The binder covers a patch of loops, helices and strands on a class I SAM-dependent methyltransferase from Actinomycetota. It is a minibinder of 79 residues.

Target: MGPRALLREWAERHDVRGEGRRAVVVGCGLGADAEYLARLGFETTGFDVAATAVRLAAERHPGSTVDYRVADLLDLPAAWRHAFDLVVEIFTVQALPDPPRDRAIAGVADLVAPGGTLLAVAFRHVAGVDPAAGPPFSLTRASMERLAADGLEVVRAEELDGPLWRVEYHR

Starting binder: MKKRKHILKEEDKKLIIEEFVNDDDEVEYAILTIEKNGEILFRRKYNPYGLDLDKLLFFGFYYVEKYGVKLEDAEFIEE

Predicted structure:
Amino acid sequence: MGPRALLREWAERHDVRGEGRRAVVVGCGLGADAEYLARLGFETTGFDVAATAVRLAAERHPGSTVDYRVADLLDLPAAWRHAFDLVVEIFTVQALPDPPRDRAIAGVADLVAPGGTLLAVAFRHVAGVDPAAGPPFSLTRASMERLAADGLEVVRAEELDGPLWRVEYHR
Amino acid sequence: MKKRKHILKEEDKKLIIEEFVNDDDEVEYAILTIEKNGEILFRRKYNPYGLDLDKLLFFGFYYVEKYGVKLEDAEFIEE
């Protein structure tokens, strides 16, 4: 099972369709997930804090409809608040230690539109793992639940091999 | 075991990601390296399931910033 299977498998299983809807990929890197969502019909934004990553994503996908943006997860544009019908956050908030991680978690949750969905994938904390060993900093169940604190509700939570969390939230 | 190599290079500075691929064409682990002037400033092995090039680069840019390496105009080379 390849790395990109996490998003694709979820989207296929739930017959996710993007027509008429907006999506955002948090920490988009070179854009593989954002391009996938665009192929599903979403009006897609991909953002990363690293300007070099955004430039390379755009160069890697000439002619793409994805809007690649430089943005800091800790200081997102006000216009993006509650703006996206699908938010995909894979391995991104766990690049940060606490306390900035709590702000990043809040920022991700804030992107989700009314009736919208957040899909979050993270390395899961298990006994014996040093919680200070990161990035990535493995996340507890409590950390995944904090994504739901401000008007999102957990719909599905999966513990996958890896060990991983894959959690779906609805607003 | 085959290796795929991804390099961001600017002058004497590099961010290098090496993916080690088994006979089933699956990545078994990756090594992230930051070099400046031929010296290794940082190296870490990543074994986690589900990591792909996008997220390895995302973590790589965390270390680029931490070590002050700056790769704003880097050339991207794949081998």
């Amino acid at each position: 099972m390849g790395p990109r299977a996490l998003l694709r498998e979820w989207a296929e299983r739930h017959d996710v369709r993007g027509e008429g809807r907006r999506a955002v990929v948090v920490g988009c890197g070179l854009g593989a997930d954002a391009e996938y969502l665009a192929r599903l019909g979403f009006e897609t934004t991909g953002f990363d804090v690293a300007a070099t990553a955004v430039r390379l994503a755009a160069e890697r996908h000439p002619g793409s409809t994805v809007d690649y943006r430089v943005a800091d997860l800790l200081d997102l544009p006000a216009a993006w608040r509650h703006a996206f019908d699908l938010v995909v956050e894979i391995f991104t908030v766990q690049a940060l230690p606490d306390p900035p991680r709590d702000r990043a978690i809040a920022g991700v949750a804030d992107l989700v539109a009314p009736g919208g969905t957040l899909l979050a994938v993270a390395f899961r904390h298990v006994a014996g793992v040093d919680p200070a060993a990161g990035p990535p900093f493995s996340l507890t169940r409590a950390s995944m639940e904090r994504l739901a604190a401000d008007g999102l509700e957990v719909v599905r939570a999966e513990e996958l091999d890896g060990p991983l969390w894959r959690v779906e939230y609805h607003r | 075991m085959k290796k795929r190599k991804h390099i961001l290079k600017e002058e004497d500075k590099k961010l290098i990601i090496e993916e080690f691929v088994n006979d089933d064409d699956e990545v078994e682990y990756a090594i992230l390296t930051i070099e400046k002037n031929g010296e290794i400033l940082f190296r870490r092995k990543y074994n986690p399931y589900g990591l792909d090039l996008d997220k390895l680069l995302f973590f790589g840019f965390y270390y680029v910033e931490k070590y002050g390496v700056k790769l704003e105009d880097a050339e991207f080379i794949e081998e």

All structures and shifts in binding here come from computation, not experiment. Each candidate is compared with the reference, the best design so far. Changed residues belong to the binder, and the residues they touch belong to the target.

Problem: What do Phe58 to Trp, Asp73 to Gln, Ala74 to Lys and Phe76 to Met do? Helical Phe58 packs against Gly27, Asp48, Thr92 and Ala95. Asp73 grazes Arg55, Ala74's backbone hydrogen-bonds to it, and Phe76 covers Leu30 and Leu56.

Solution: The set is computed to be unfavorable. The binder sits differently, with Trp58 on Ala50 and the other three lacking steady contacts. Tryptophan may be too big for the original pocket.

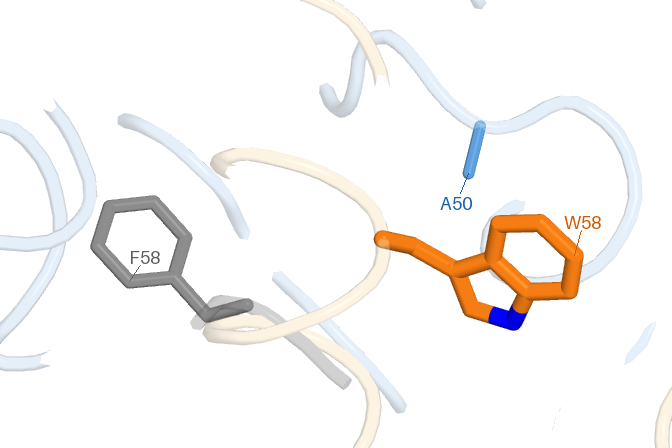
Phe58 to Trp near Ala50, with the old binder overlaid on the new pose: old side chain gray, new orange, target residues blue. Dashes in these pictures mark polar contacts in a single prediction; a bond that most other predictions lack is treated as absent in the text.

Problem: Does Leu8 to Ile matter, where the first strand meets Leu56?

Solution: Predicted binding is essentially unchanged, so the reference stands. Isoleucine, equally large and oily, keeps the contact.

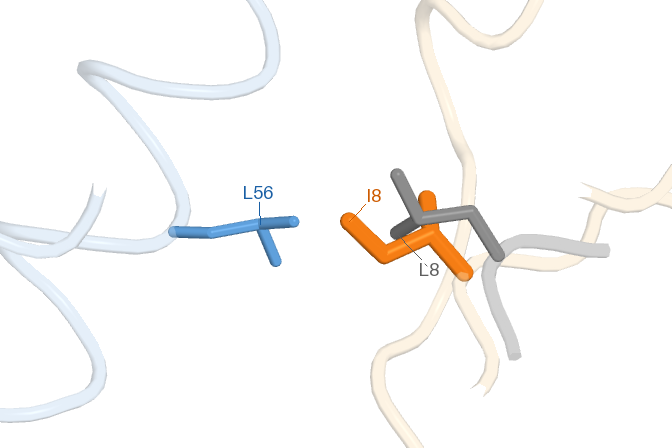
Leu8 to Ile beside target Leu56.

Problem: How about Leu53 to Asn, Tyr62 to Ala, Leu71 to Ile and Phe76 to Trp? Leu53 and Phe76 rest on Leu30, Tyr62 rests on Pro135, and Leu71's backbone bonds to Thr52.

Solution: A large loss is predicted, with no reliable pose. Polar asparagine may suit Leu30 poorly, though no single change can be blamed.

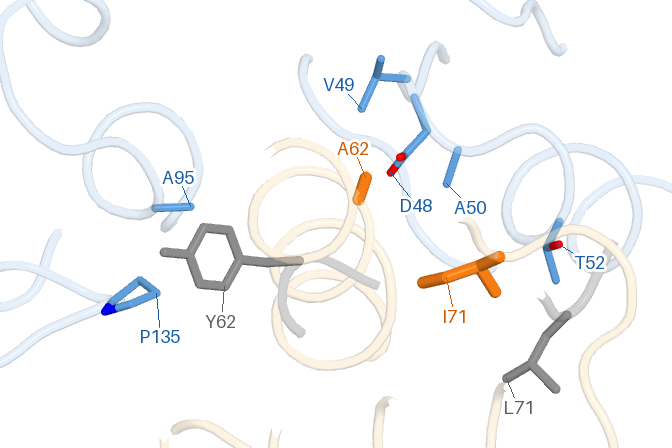
Leu71 to Ile and Tyr62 to Ala, with target Thr52 and Pro135.

Problem: What follows from Leu8 to Val, Glu26 to Asp, Tyr46 to Trp and Asp52 to Glu? Leu8 touches Leu56, Tyr46 touches Pro136, and loop residue Asp52 touches Pro3. Glu26 has no steady partner.

Solution: Together they are predicted to impair binding. Glu52 forms a salt bridge with Arg4 and Trp46 stays on Pro136, but the shorter Val8 leaves Leu56, perhaps outweighing the added contacts.

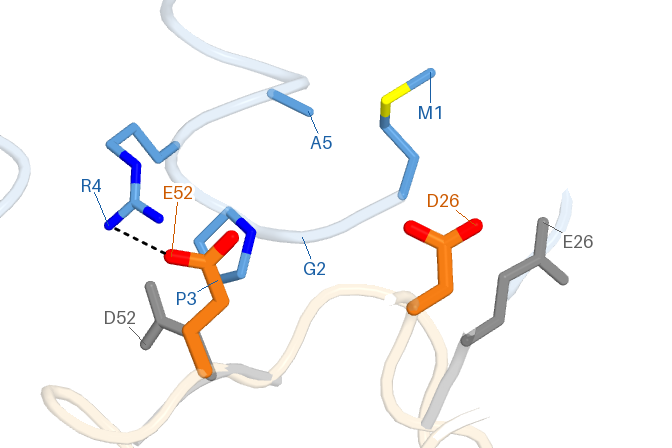
Asp52 to Glu and Glu26 to Asp, with target Met1, Pro3 and Arg4.

Problem: And Leu51 to Asp, Asp54 to His, Phe58 to Leu and Phe59 to Tyr? Leu51 lies against Phe91 and Phe123, and Asp54 hydrogen-bonds to the backbone of Leu30, Gly31 and Ala32. Phe58 sits by Thr92, and Phe59 by Ala95 and Pro136.

Solution: This is computed to be strongly unfavorable, and no pose is trustworthy. Plausibly, a charge is unwelcome between aromatic rings, and histidine cannot copy aspartate's hold on the backbone.

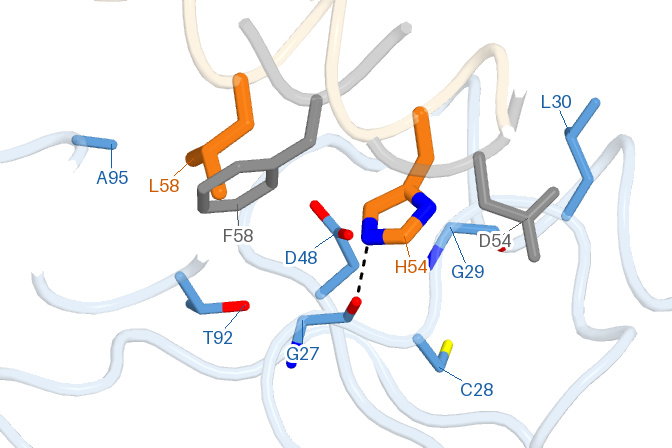
Asp54 to His and Phe58 to Leu, with target Leu30, Thr92 and Ala95.

Problem: What happens with Glu26 to Arg, Leu51 to Tyr, Leu57 to Gln and Phe61 to Tyr? Glu26 is free, Leu51 meets Phe91 and Phe123, Leu57 meets Leu30, and Phe61 spans Ala50, Thr52 and Ala53.

Solution: The predicted loss is large, and the binder's placement becomes uncertain. Three nonpolar contacts acquire polar groups, which may be costly to bury.

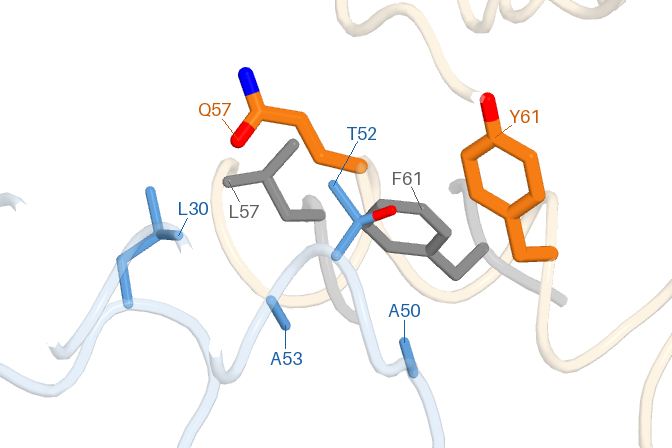
Phe61 to Tyr and Leu57 to Gln, with target Leu30, Ala50 and Ala53.

Problem: Where do Pro48 to Trp, Lys55 to Phe, Ala74 to Trp and Phe76 to Ile lead? Lys55 hydrogen-bonds to Thr92 and the backbone of Val26, Gly27 and Ile90. Pro48 has no steady contact, Ala74 bonds to Arg55, and Phe76 covers Leu30 and Leu56.

Solution: They are predicted to impair binding severely, leaving no dependable pose. A phenyl ring cannot donate lysine's hydrogen bonds, which is one likely cause.

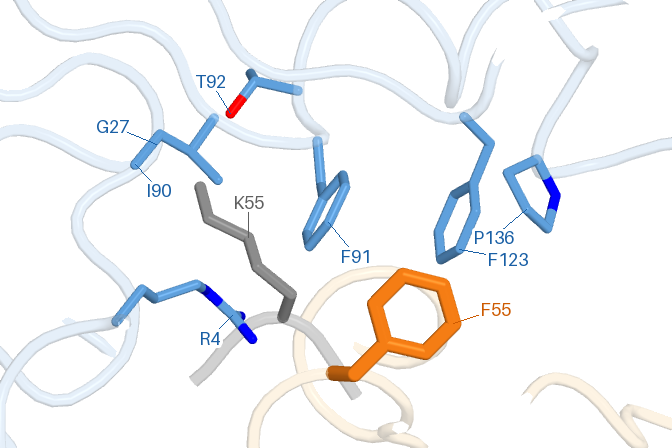
Lys55 to Phe among target Gly27, Ile90, Phe91 and Thr92.

Problem: What of Leu8 to Val, Asp54 to Lys, Tyr62 to Ala and Glu72 to Arg? These positions contact, respectively, Leu56, the backbone around Gly31, Pro135, and Thr52 with Arg55.

Solution: The result is a steep predicted loss without a credible pose. Backbone NH groups suit a carboxylate, so lysine is probably a mismatch at 54.

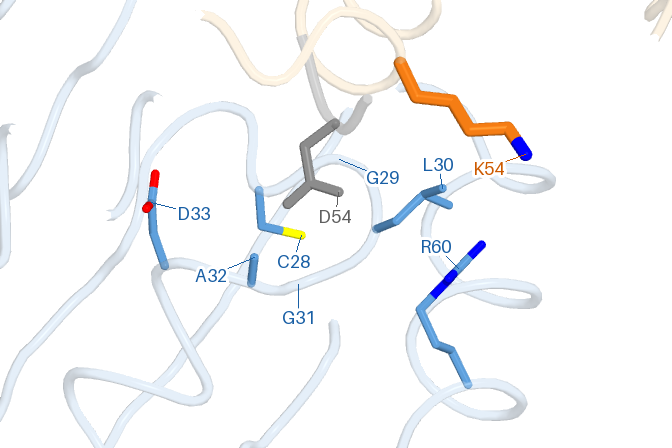
Asp54 to Lys beside target Leu30, Gly31, Ala32 and Asp33.

Problem: Does Asp73 to Asn matter, in a loop that just brushes Arg55?

Solution: The computed effect is neutral, and the change is not kept. Asn73 brushes Arg55 too, so the charge apparently contributes little.

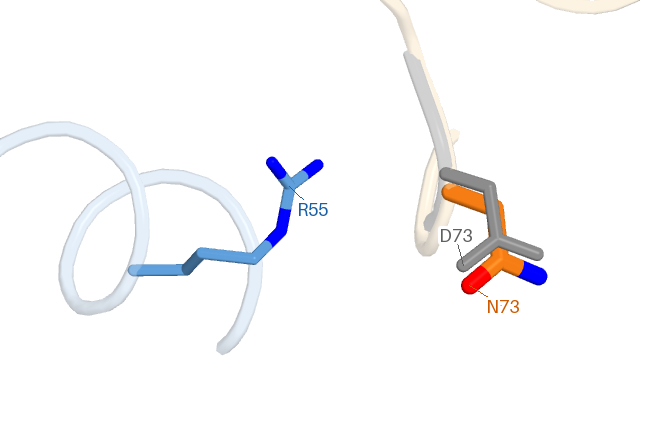
Asp73 to Asn beside target Arg55.

Problem: How do Leu8 to Ile, Asn47 to Asp, Asp73 to Asn and Phe76 to Leu combine? Leu8 touches Leu56, Asn47 has no steady partner, Asp73 skims Arg55, and Phe76 reaches from its strand to Leu30 and Leu56.

Solution: A predicted gain makes this the new reference. Leu76 keeps only Leu56, while the other contacts stay the same. The changes at 8 and 73 were neutral alone, which points toward 47 or 76, but the contacts offer no clear explanation.

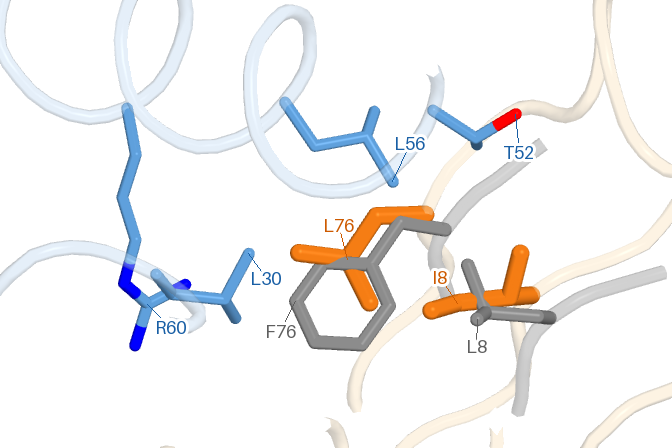
Phe76 to Leu and Leu8 to Ile, with target Leu30 and Leu56.

Problem: What comes of Arg44 to Gln, Leu51 to Ile, Lys55 to Ser and Asn73 to Asp? Arg44 bonds to Pro135's backbone, Leu51 touches Phe91 and Phe123, Lys55 bonds to Val26, Gly27, Ile90 and Thr92, and Asn73 grazes Arg55.

Solution: The combination is computed to be unfavorable. Gln44 lets go of Pro135, and Ile51 of Phe91. Ser55 bonds to Arg4 instead, presumably being too short to reach lysine's hydrogen-bond partners.

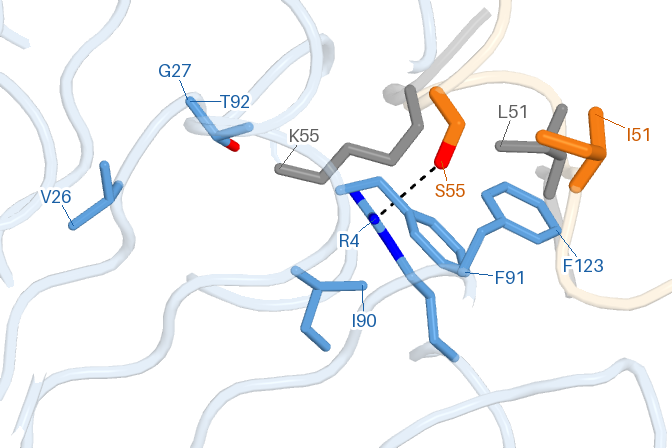
Lys55 to Ser and Leu51 to Ile, with target Arg4, Phe91 and Phe123.

Problem: And Ile8 to Leu, Tyr46 to Leu, Gly50 to Leu and Leu76 to Val? Ile8 and Leu76 rest on Leu56. Tyr46 lightly touches Pro135 and Pro136, and Gly50 skims Phe91 and the target's N-terminus.

Solution: A large predicted loss follows. Leu50 packs against Phe91 and Leu164, but Leu8 loosens on Leu56, and binder Tyr62 and Glu72 lose Pro135 and Arg55. Bulk at 50 may nudge the binder out of place.

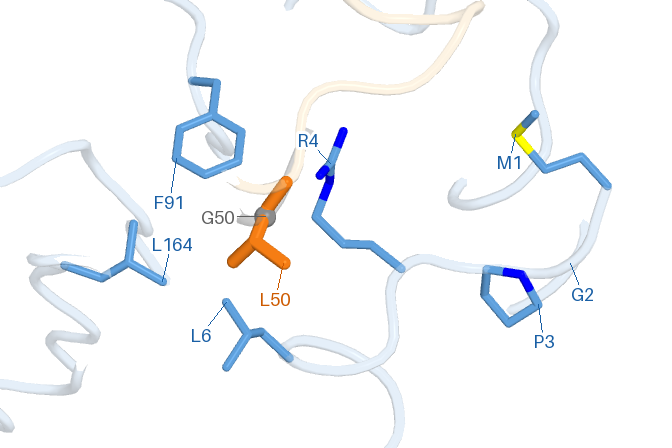
Gly50 to Leu near target Phe91 and Leu164.

Problem: What does Leu57 to Val do, where the binder's helix presses on Leu30?

Solution: It is predicted to improve binding and enters the reference. Val57 still touches Leu30, while binder Asp54 gains packing against Gly31 and Ala32 and a hydrogen bond to Asp33's backbone. The smaller side chain probably lets the helix settle closer.

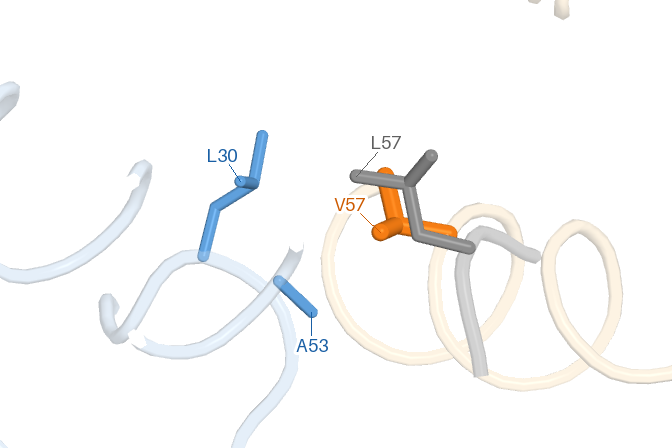
Leu57 to Val beside target Leu30 and Ala53.

Problem: How do Glu11 to Asp, Gly50 to Ala, Asp52 to Ser and Tyr62 to Ile fare? Glu11 is free, Gly50 skims Phe91 and the N-terminus, and Tyr62 lies on Pro135. Asp52 touches Pro3 and pairs with Arg4, close to the target's Asp33.

Solution: The set is computed to be favorable and becomes the reference. Ser52 only brushes Pro3 and Arg4, Ile62 grazes Ala95, and the other two make no steady contact. Relieving repulsion from Asp33 may be worth more than the salt bridge, though that change is not tested alone.

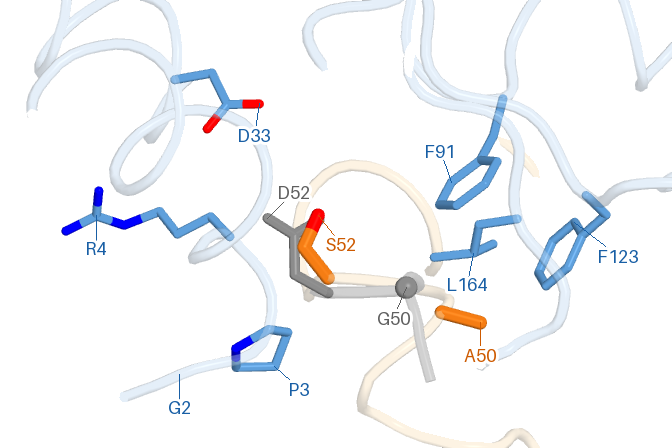
Asp52 to Ser and Gly50 to Ala, with target Pro3, Arg4 and Asp33.

Problem: What about Phe58 to Tyr, Phe59 to Leu, Phe61 to Met and Ala74 to Tyr? Phe58 touches Gly27, Thr92 and Ala95, while Phe59 touches Phe91, Ala95, Pro135 and Pro136. Phe61 spans Ala50, Thr52 and Ala53, and Ala74 bonds to Arg55.

Solution: These are predicted to impair binding greatly. The pose shifts, and although Tyr58 bonds to Thr92's backbone, Leu59 and Met61 cover less surface. Tyr74 moves to Pro135 and Phe137, and binder Asp54 loses its bond to Asp33. The original rings seem to seat the helix better.

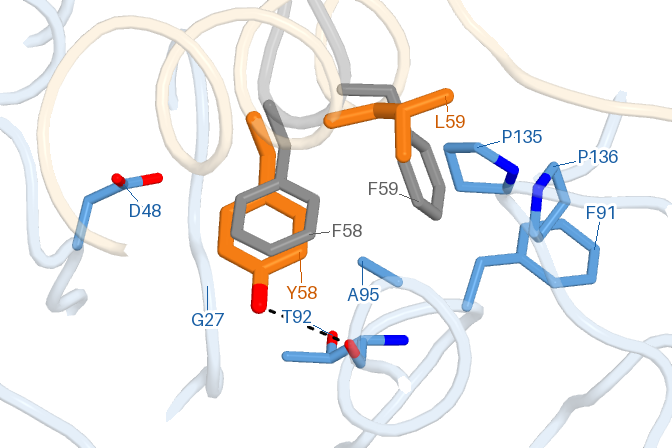
Phe58 to Tyr and Phe59 to Leu, with target Thr92, Ala95 and Pro135.

Problem: What results from Arg44 to Leu, Phe61 to Tyr, Glu72 to Ile and Asn73 to Tyr? Arg44 bonds to Pro135, Phe61 covers Ala50, Thr52 and Ala53, Glu72's backbone bonds to Arg55, and Asn73 brushes it.

Solution: A heavy predicted loss leaves the pose unresolved. Leucine cannot supply arginine's hydrogen bond, and a hydroxyl may again fit poorly at 61.

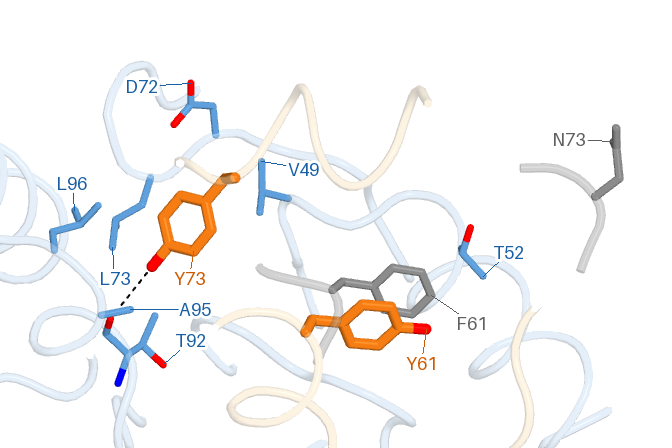
Phe61 to Tyr and Asn73 to Tyr, with target Val49, Thr52 and Ala95.

The best design carries Ile8, Asp11, Asp47, Ala50, Ser52, Val57, Ile62, Asn73 and Leu76. Its interface is modelled with confidence, and it is predicted to bind far better than the start.

Final binder: MKKRKHIIKEDDKKLIIEEFVNDDDEVEYAILTIEKNGEILFRRKYDPYALSLDKLVFFGFIYVEKYGVKLENAELIEE

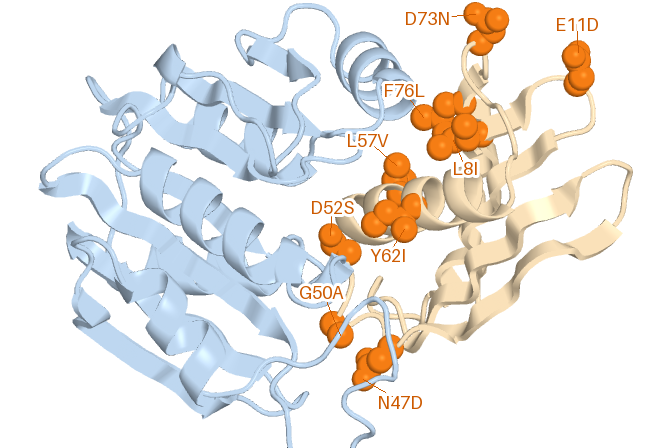
The final complex, target pale blue and binder pale orange, with changed side chains as orange spheres.

For this target, the predictions favor a binder helix with two charged anchors: Asp54 against the backbone from Leu30 to Asp33, and Lys55 reaching Val26, Gly27, Ile90 and Thr92. Around them, they favor phenylalanines at 58, 59 and 61, leucine at 51 against Phe91 and Phe123, and Leu53 with a compact Val57 on Leu30. At the edges, the favored binder has Ile8 and Leu76 on Leu56, Arg44 bonding to Pro135, Glu78 pairing with Arg60, and a loop whose backbone holds Thr52 and Arg55.

The predictions argue against replacing either anchor, adding polar groups to the nonpolar contacts, or placing bulk at 50, and they lean toward a small neutral residue at 52. Since most changes come in groups, the preference for valine over leucine at 57 is the best isolated of these lessons.